The target is the acyl carrier protein of Malacoplasma iowae, and the binder is a nanobody. The site is a largely helical surface where hydrophobic side chains lie among acidic ones. Structures and binding effects here are model predictions, so experiments might show something different.

Target sequence: MNIKNDVIKIIKNELNIDLNEKKMGINFKEFGVDSLEIMELIIKIESEFDLSFPDDELLKLKTVNDLIGLIEQIKK

Starting nanobody, numbered sequentially rather than by an antibody scheme: QVQLVESGGGLVQAGGSLRLSCAASGSIARRNYTGWYRQAPGKQRELVATISDGGLAVYADSVKGRFTISRDNAKNTVYLQMNSLKPEDTAVYYCRHIDLPRGSGYSYWGQGTQVTVSS

At the start, CDR1 reaches the target's Glu46 and Asp55, CDR2 covers its Leu36, Met39, Leu58 and Leu59, and CDR3 runs from its Ile43 toward Asp50. Mutations always refer to the binder.

## Mutant 1: G54L

Gly54 in CDR2 only grazes the target's Asp55. Predicted affinity for the G54L variant drops sharply. No reliable pose emerges, perhaps because the loop needs glycine's flexibility or lacks room for a side chain.

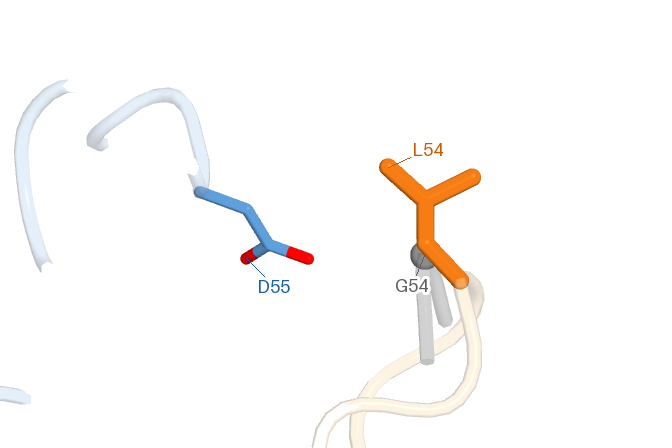
G54L beside Asp55, with the old residue gray, the new one orange and the target's residues blue. The close-ups each come from a single predicted structure, whose polar contacts are dashed; the description keeps to bonds found in a majority of the models.

## Mutant 2: Y33F+Y59M

Tyr33 in CDR1 lies against the target's Met39, Ile43 and Glu46, hydrogen-bonding to the last, while Tyr59 in CDR2 brushes its Leu36. The computed verdict is much weaker binding. The pose shifts, leaving Phe33 on the target's Met39 and Leu59 and binder Met59 without a steady partner. Losing the hydroxyl may loosen the register, though neither mutation is isolated here.

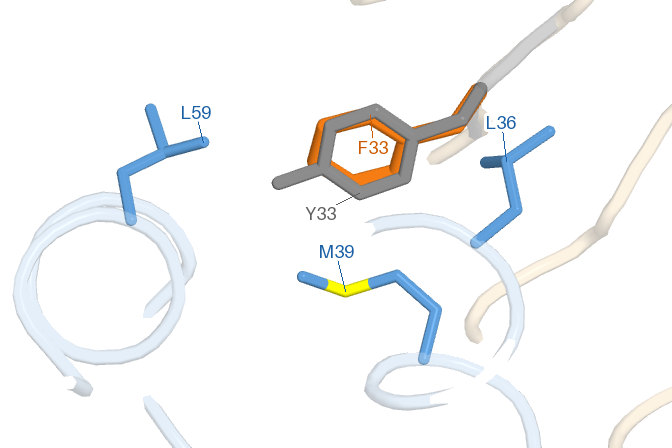
Y33F near target Leu36, Met39 and Leu59, with the old binder laid onto the new pose.

## Mutant 3: S52T+Y59M

Ser52 in CDR2 hydrogen-bonds to the target's Asp55, and Tyr59 skims its Leu36. With this pair, modelled affinity rises, making it the running best. Thr52 keeps the bond and also rests against Asp55, while Met59 stays peripheral. Threonine's extra methyl plausibly tightens the fit, but the credit cannot be divided.

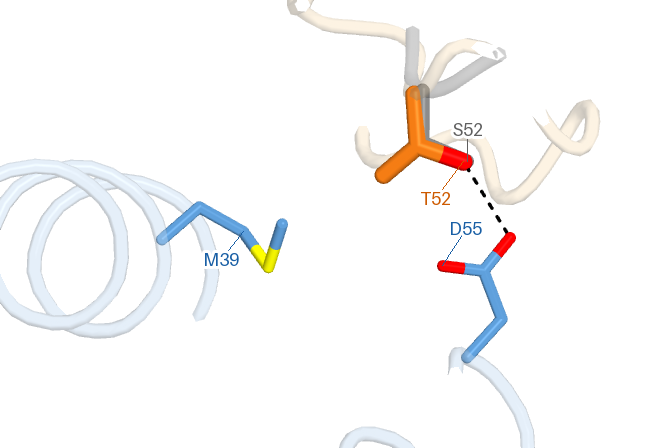
S52T with target Met39 and Asp55.

## Mutant 4: R31K+I98V

Arg31 in CDR1 forms salt bridges with the target's Glu46 and Asp55, touches its Ser52 and hydrogen-bonds to its Phe53 backbone. Ile98 in CDR3 meets target Ile43. Computationally, this mutant binds less well than the running best. Both replacements make only faint contact. Lysine probably cannot reproduce arginine's broad bonding network, and valine has less reach than isoleucine.

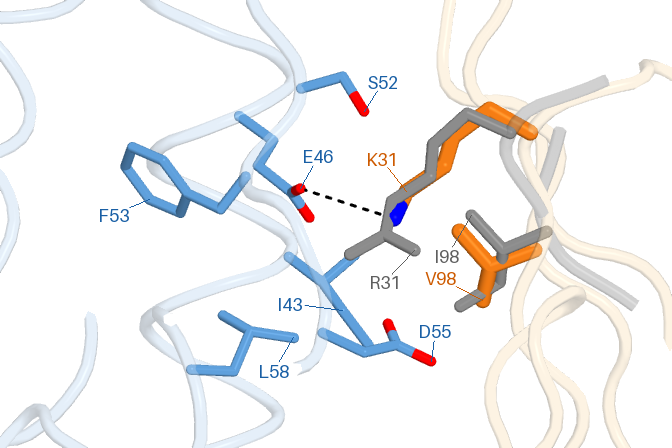
R31K+I98V with target Ile43, Glu46, Ser52, Phe53, Asp55 and Leu58.

## Mutant 5: T52K+L100V

Thr52 bonds to the target's Asp55, and Leu100 in CDR3 lies on its Glu46 and Ser47. The predicted effect is strongly detrimental. Val100 keeps both neighbours, while Lys52 pairs with target Glu46 and touches Leu58. Despite new polar contacts elsewhere, binder Arg31 loses both salt bridges and its backbone bond, suggesting that the lysine displaces a more valuable partner.

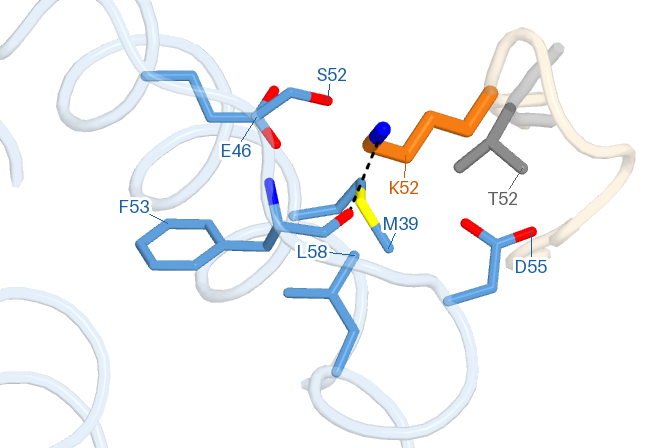
T52K with target Met39, Glu46, Ser52, Phe53, Asp55 and Leu58.

## Mutant 6: G105Y

Gly105 in CDR3 has no lasting contact with the target. Predicted affinity goes up, and G105Y joins the running best. Tyr105 settles against the target's Ile43 and Ser47, apparently covering helix surface that glycine cannot reach.

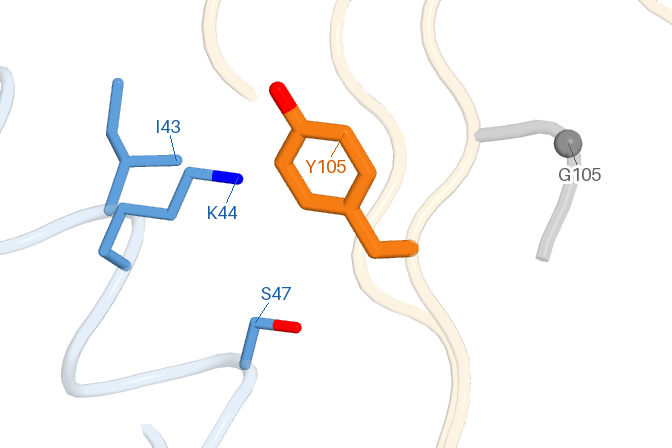
G105Y near target Ile43, Lys44 and Ser47, with the old binder laid onto the new pose.

## Mutant 7: V58M+M59I

Val58 in CDR2 nestles against the target's Ser35, Leu36 and Met39, while Met59 just reaches Leu36. The modelled verdict is greatly reduced binding. Met58 retains only Met39, and Ile59 remains marginal. A long, flexible chain may fit this spot less snugly than compact valine.

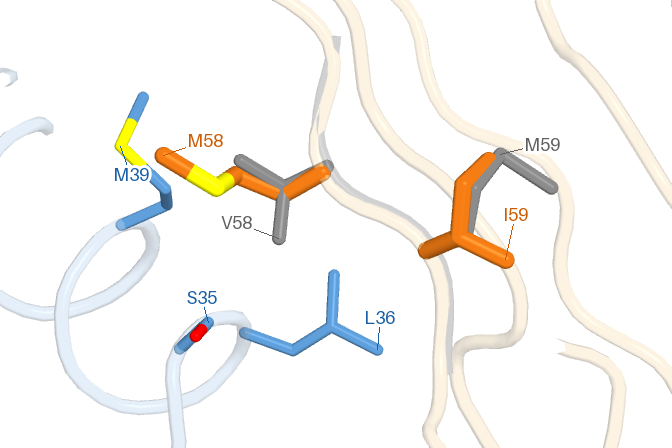
V58M+M59I with target Ser35, Leu36 and Met39.

## Mutant 8: G55D+G103A

Gly55 in CDR2 grazes the target's Asp55, and the backbone of Gly103 in CDR3 hydrogen-bonds to its Asp50. With these mutations, computed affinity falls steeply. The contacts are unchanged and do not explain it. Repulsion between the new aspartate and the target's Asp55 is possible, as is loop strain.

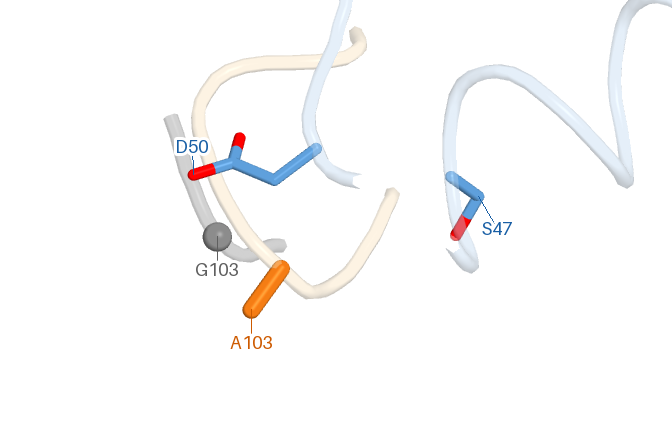
G103A with target Ser47 and Asp50.

## Mutant 9: Y33F+G54K

Tyr33 spans the target's Met39, Ile43 and Glu46, and Gly54 sits at the edge of its Asp55. Computationally, this mutant compares very poorly with the running best. Phe33 now meets target Leu36, Met39 and Asp55, and Lys54 finds no salt bridge. Either mutation could be responsible, though G54L also suggests that this glycine is hard to replace.

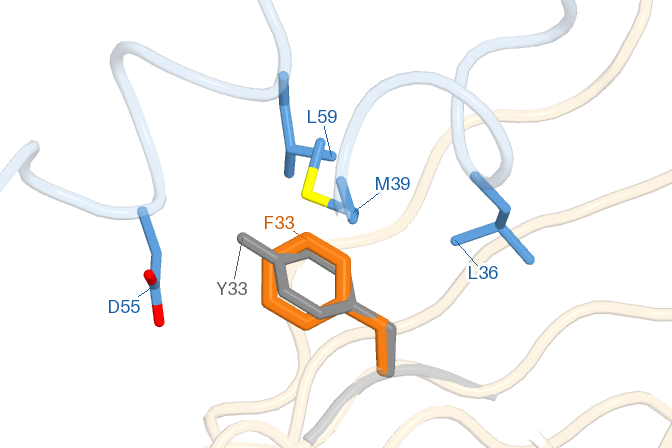
Y33F near target Leu36, Met39, Asp55 and Leu59, with the old binder laid onto the new pose.

## Mutant 10: Y33F

This single mutation removes the Tyr33 hydroxyl that bonds to the target's Glu46. Its predicted effect is severely unfavorable. Phe33 still touches target Met39, Ile43 and Glu46, so the missing hydrogen bond is the likely cost in this background.

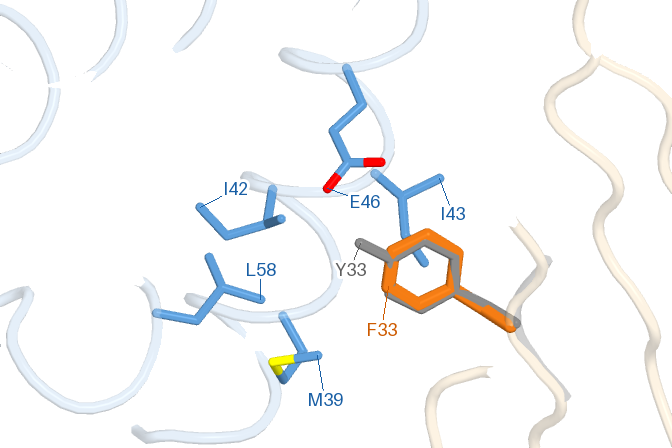
Y33F with target Met39, Ile42, Ile43, Glu46 and Leu58.

## Mutant 11: L100G

In the running best, Leu100 leans on the target's Glu46. Predicted affinity for L100G plunges. Gly100 makes no stable contact, and binder Thr50 loses target Met39. Removing the side chain probably both uncovers the helix and slackens CDR3.

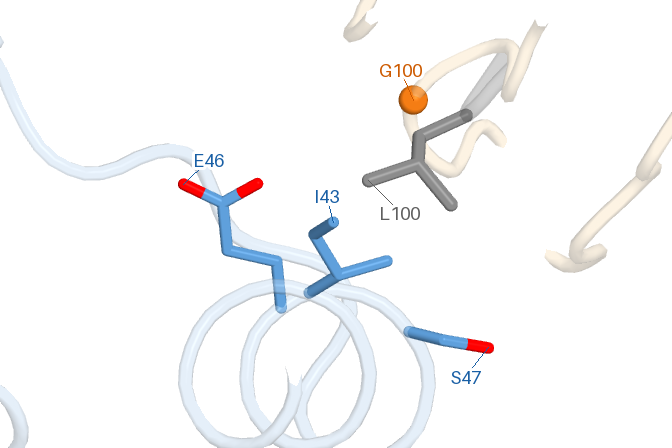
L100G with target Ile43, Glu46 and Ser47.

## Mutant 12: L56I

Leu56 in CDR2 contacts the target's Asp55, Leu58 and Leu59. The computed verdict is reduced binding. Ile56 misses Leu58, and binder Thr52 no longer presses against Asp55. The two side chains are the same size, so branching closer to the backbone seems to spoil the fit.

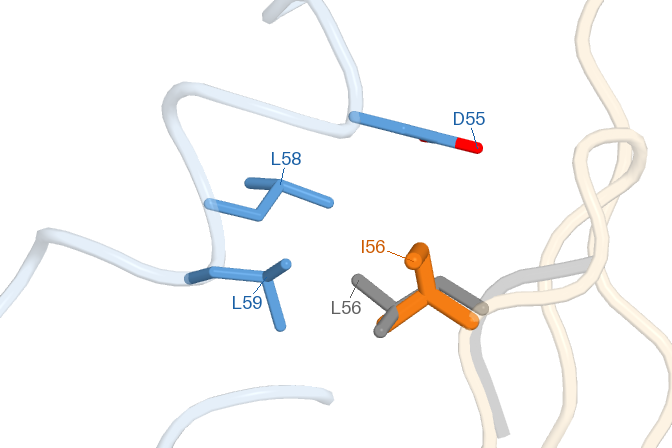
L56I with target Asp55, Leu58 and Leu59.

## Mutant 13: V58N

Val58 covers the target's Ser35, Leu36 and Met39. With V58N, modelled affinity falls drastically, and no dependable pose is found. A polar amide is probably ill suited to this mostly hydrophobic patch.

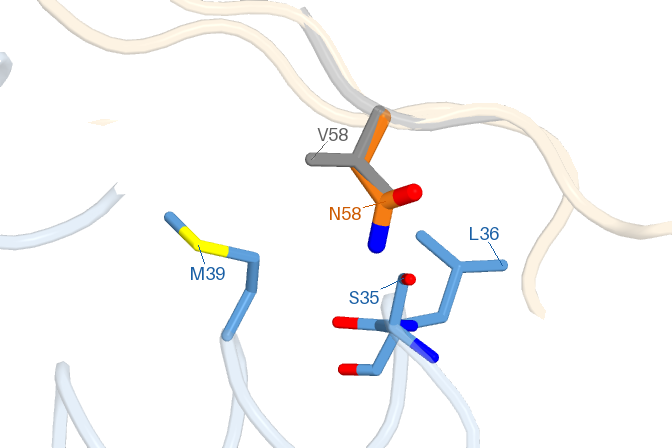
V58N near target Ser35, Leu36 and Met39, with the variant laid onto the earlier design's pose.

## Mutant 14: Y33K+R102I

Tyr33 lies across the target's Met39, Ile43 and Glu46, while Arg102 in CDR3 skirts its Asp50. Computationally, this mutant binds far less well than the running best. Lys33 pairs with Glu46 but gives up Ile43, and Ile102 has no steady partner. Binder Arg31 again loses its salt bridges and backbone bond, so a second cation at Glu46 seems to compete with it.

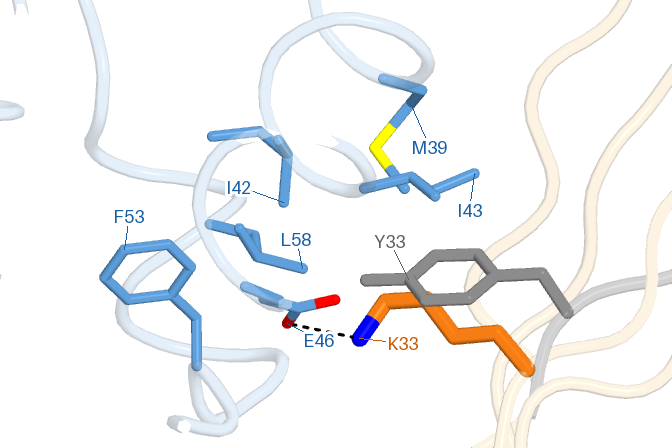
Y33K with target Met39, Ile42, Ile43, Glu46, Phe53 and Leu58.

## Mutant 15: R31I+L56R

Arg31 bridges the target's Glu46 and Asp55, and Leu56 rests on its Asp55, Leu58 and Leu59. The predicted effect is highly detrimental, with no trustworthy pose. The pair removes a charge from an acidic spot and puts one beside leucines, and either change could be costly.

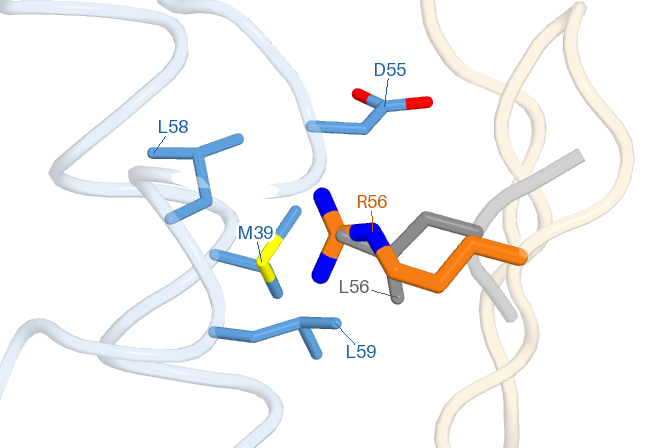
L56R with target Met39, Asp55, Leu58 and Leu59.

## Mutant 16: G103K+Y105V

Gly103 bonds through its backbone to the target's Asp50, and Tyr105 touches its Ile43 and Ser47. Predicted affinity stays about the same, and the running best stands. Lys103 keeps the bond and adds packing against Asp50, while Val105 retains only Ser47. Both positions may be tolerant, or a gain may offset a loss.

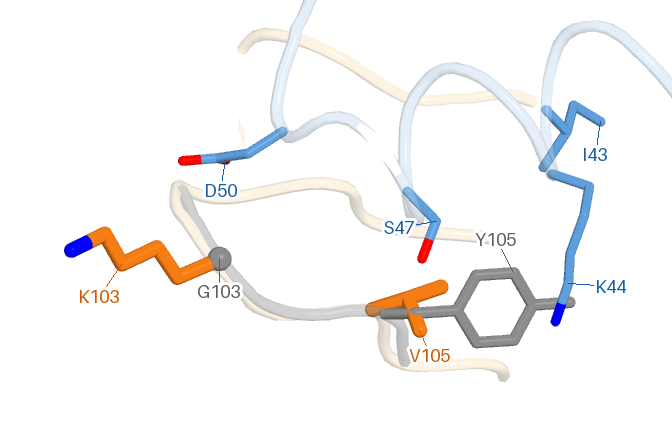
G103K+Y105V with target Ile43, Lys44, Ser47 and Asp50.

## Mutant 17: Y105F

Tyr105 lies against the target's Ile43 and Ser47. The modelled verdict is essentially unchanged binding, so tyrosine stays. Phe105 keeps only Ser47, suggesting that neither the hydroxyl nor the Ile43 contact matters much.

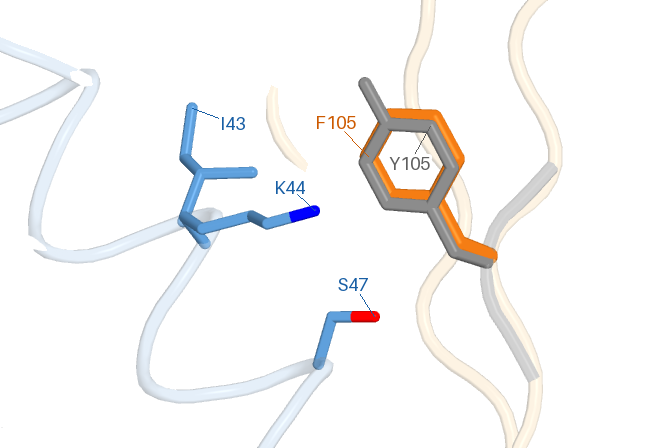
Y105F with target Ile43, Lys44 and Ser47.

## Mutant 18: Y33F+S107E

Tyr33 hydrogen-bonds to the target's Glu46 and touches its Met39 and Ile43, while Ser107 in CDR3 has no steady partner. With this pair, computed affinity rises, giving a new running best. Phe33 keeps the packing without the bond. Glu107 makes no lasting target contact, but binder Arg96 gains a salt bridge to target Glu40. Since Y33F alone fares badly in the same background, S107E makes the difference, possibly by positioning Arg96. Whether Phe33 contributes is unknown, as S107E is not tried alone.

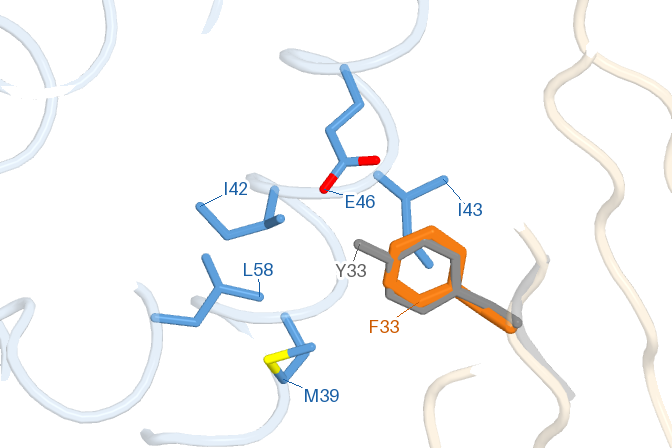
Y33F with target Met39, Ile42, Ile43, Glu46 and Leu58.

## Mutant 19: V58L+G103A

Val58 meets the target's Ser35, Leu36 and Met39, and Gly103 bonds to its Asp50. Computationally, this mutant binds less well than the running best. Ala103 keeps the backbone bond and adds packing, but Leu58 of the binder misses target Leu36, and Phe33 loses target Glu46. As with methionine, the larger side chain at 58 may fit poorly, although it is not isolated.

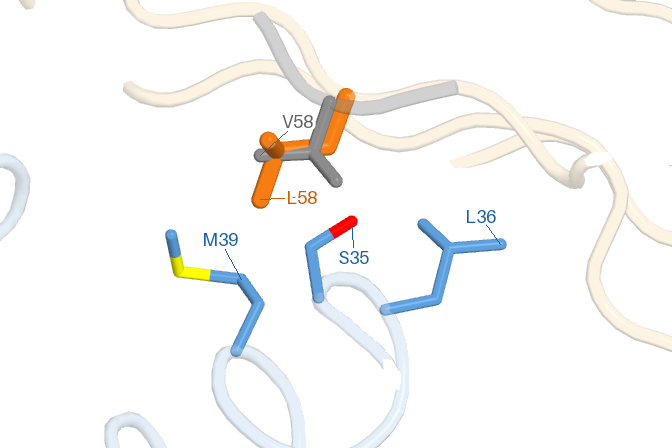
V58L with target Ser35, Leu36 and Met39.

## What the target wants

The best design overall is mutant 18, carrying Y33F+S52T+Y59M+G105Y+S107E. It has a confidently modelled interface and is predicted to bind far better than the start.

Final sequence: QVQLVESGGGLVQAGGSLRLSCAASGSIARRNFTGWYRQAPGKQRELVATITDGGLAVMADSVKGRFTISRDNAKNTVYLQMNSLKPEDTAVYYCRHIDLPRGSYYEYWGQGTQVTVSS

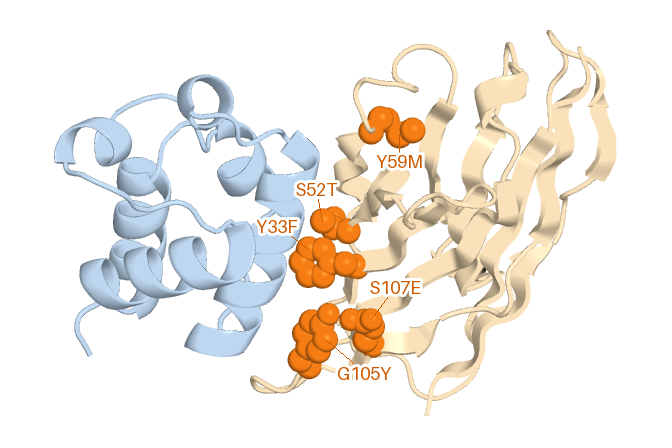
The final complex, with the target pale blue, the binder pale orange and side chains that differ from the start as orange spheres.

On the acidic residues, the predictions favor Arg31 spanning the target's Glu46 and Asp55, a small hydroxyl side chain such as Thr52 at its Asp55, and Arg96 paired with its Glu40. The binder's backbone at 103 secures target Asp50.

On the hydrophobic surface, they favor closely fitted shapes: Val58 on the target's Leu36 and Met39, Leu56 on its Leu58 and Leu59, Ile98 on its Ile43, and Leu100 along its Glu46. Binder position 33 suits an aromatic ring, with phenylalanine succeeding only alongside Glu107. Position 105 benefits from a side chain reaching target Ser47, with some freedom of shape.

The predictions argue against lysines that compete with Arg31, polar or longer residues at binder position 58, and removing the Leu100 side chain. The CDR2 glycines at 54 and 55 also seem best left alone.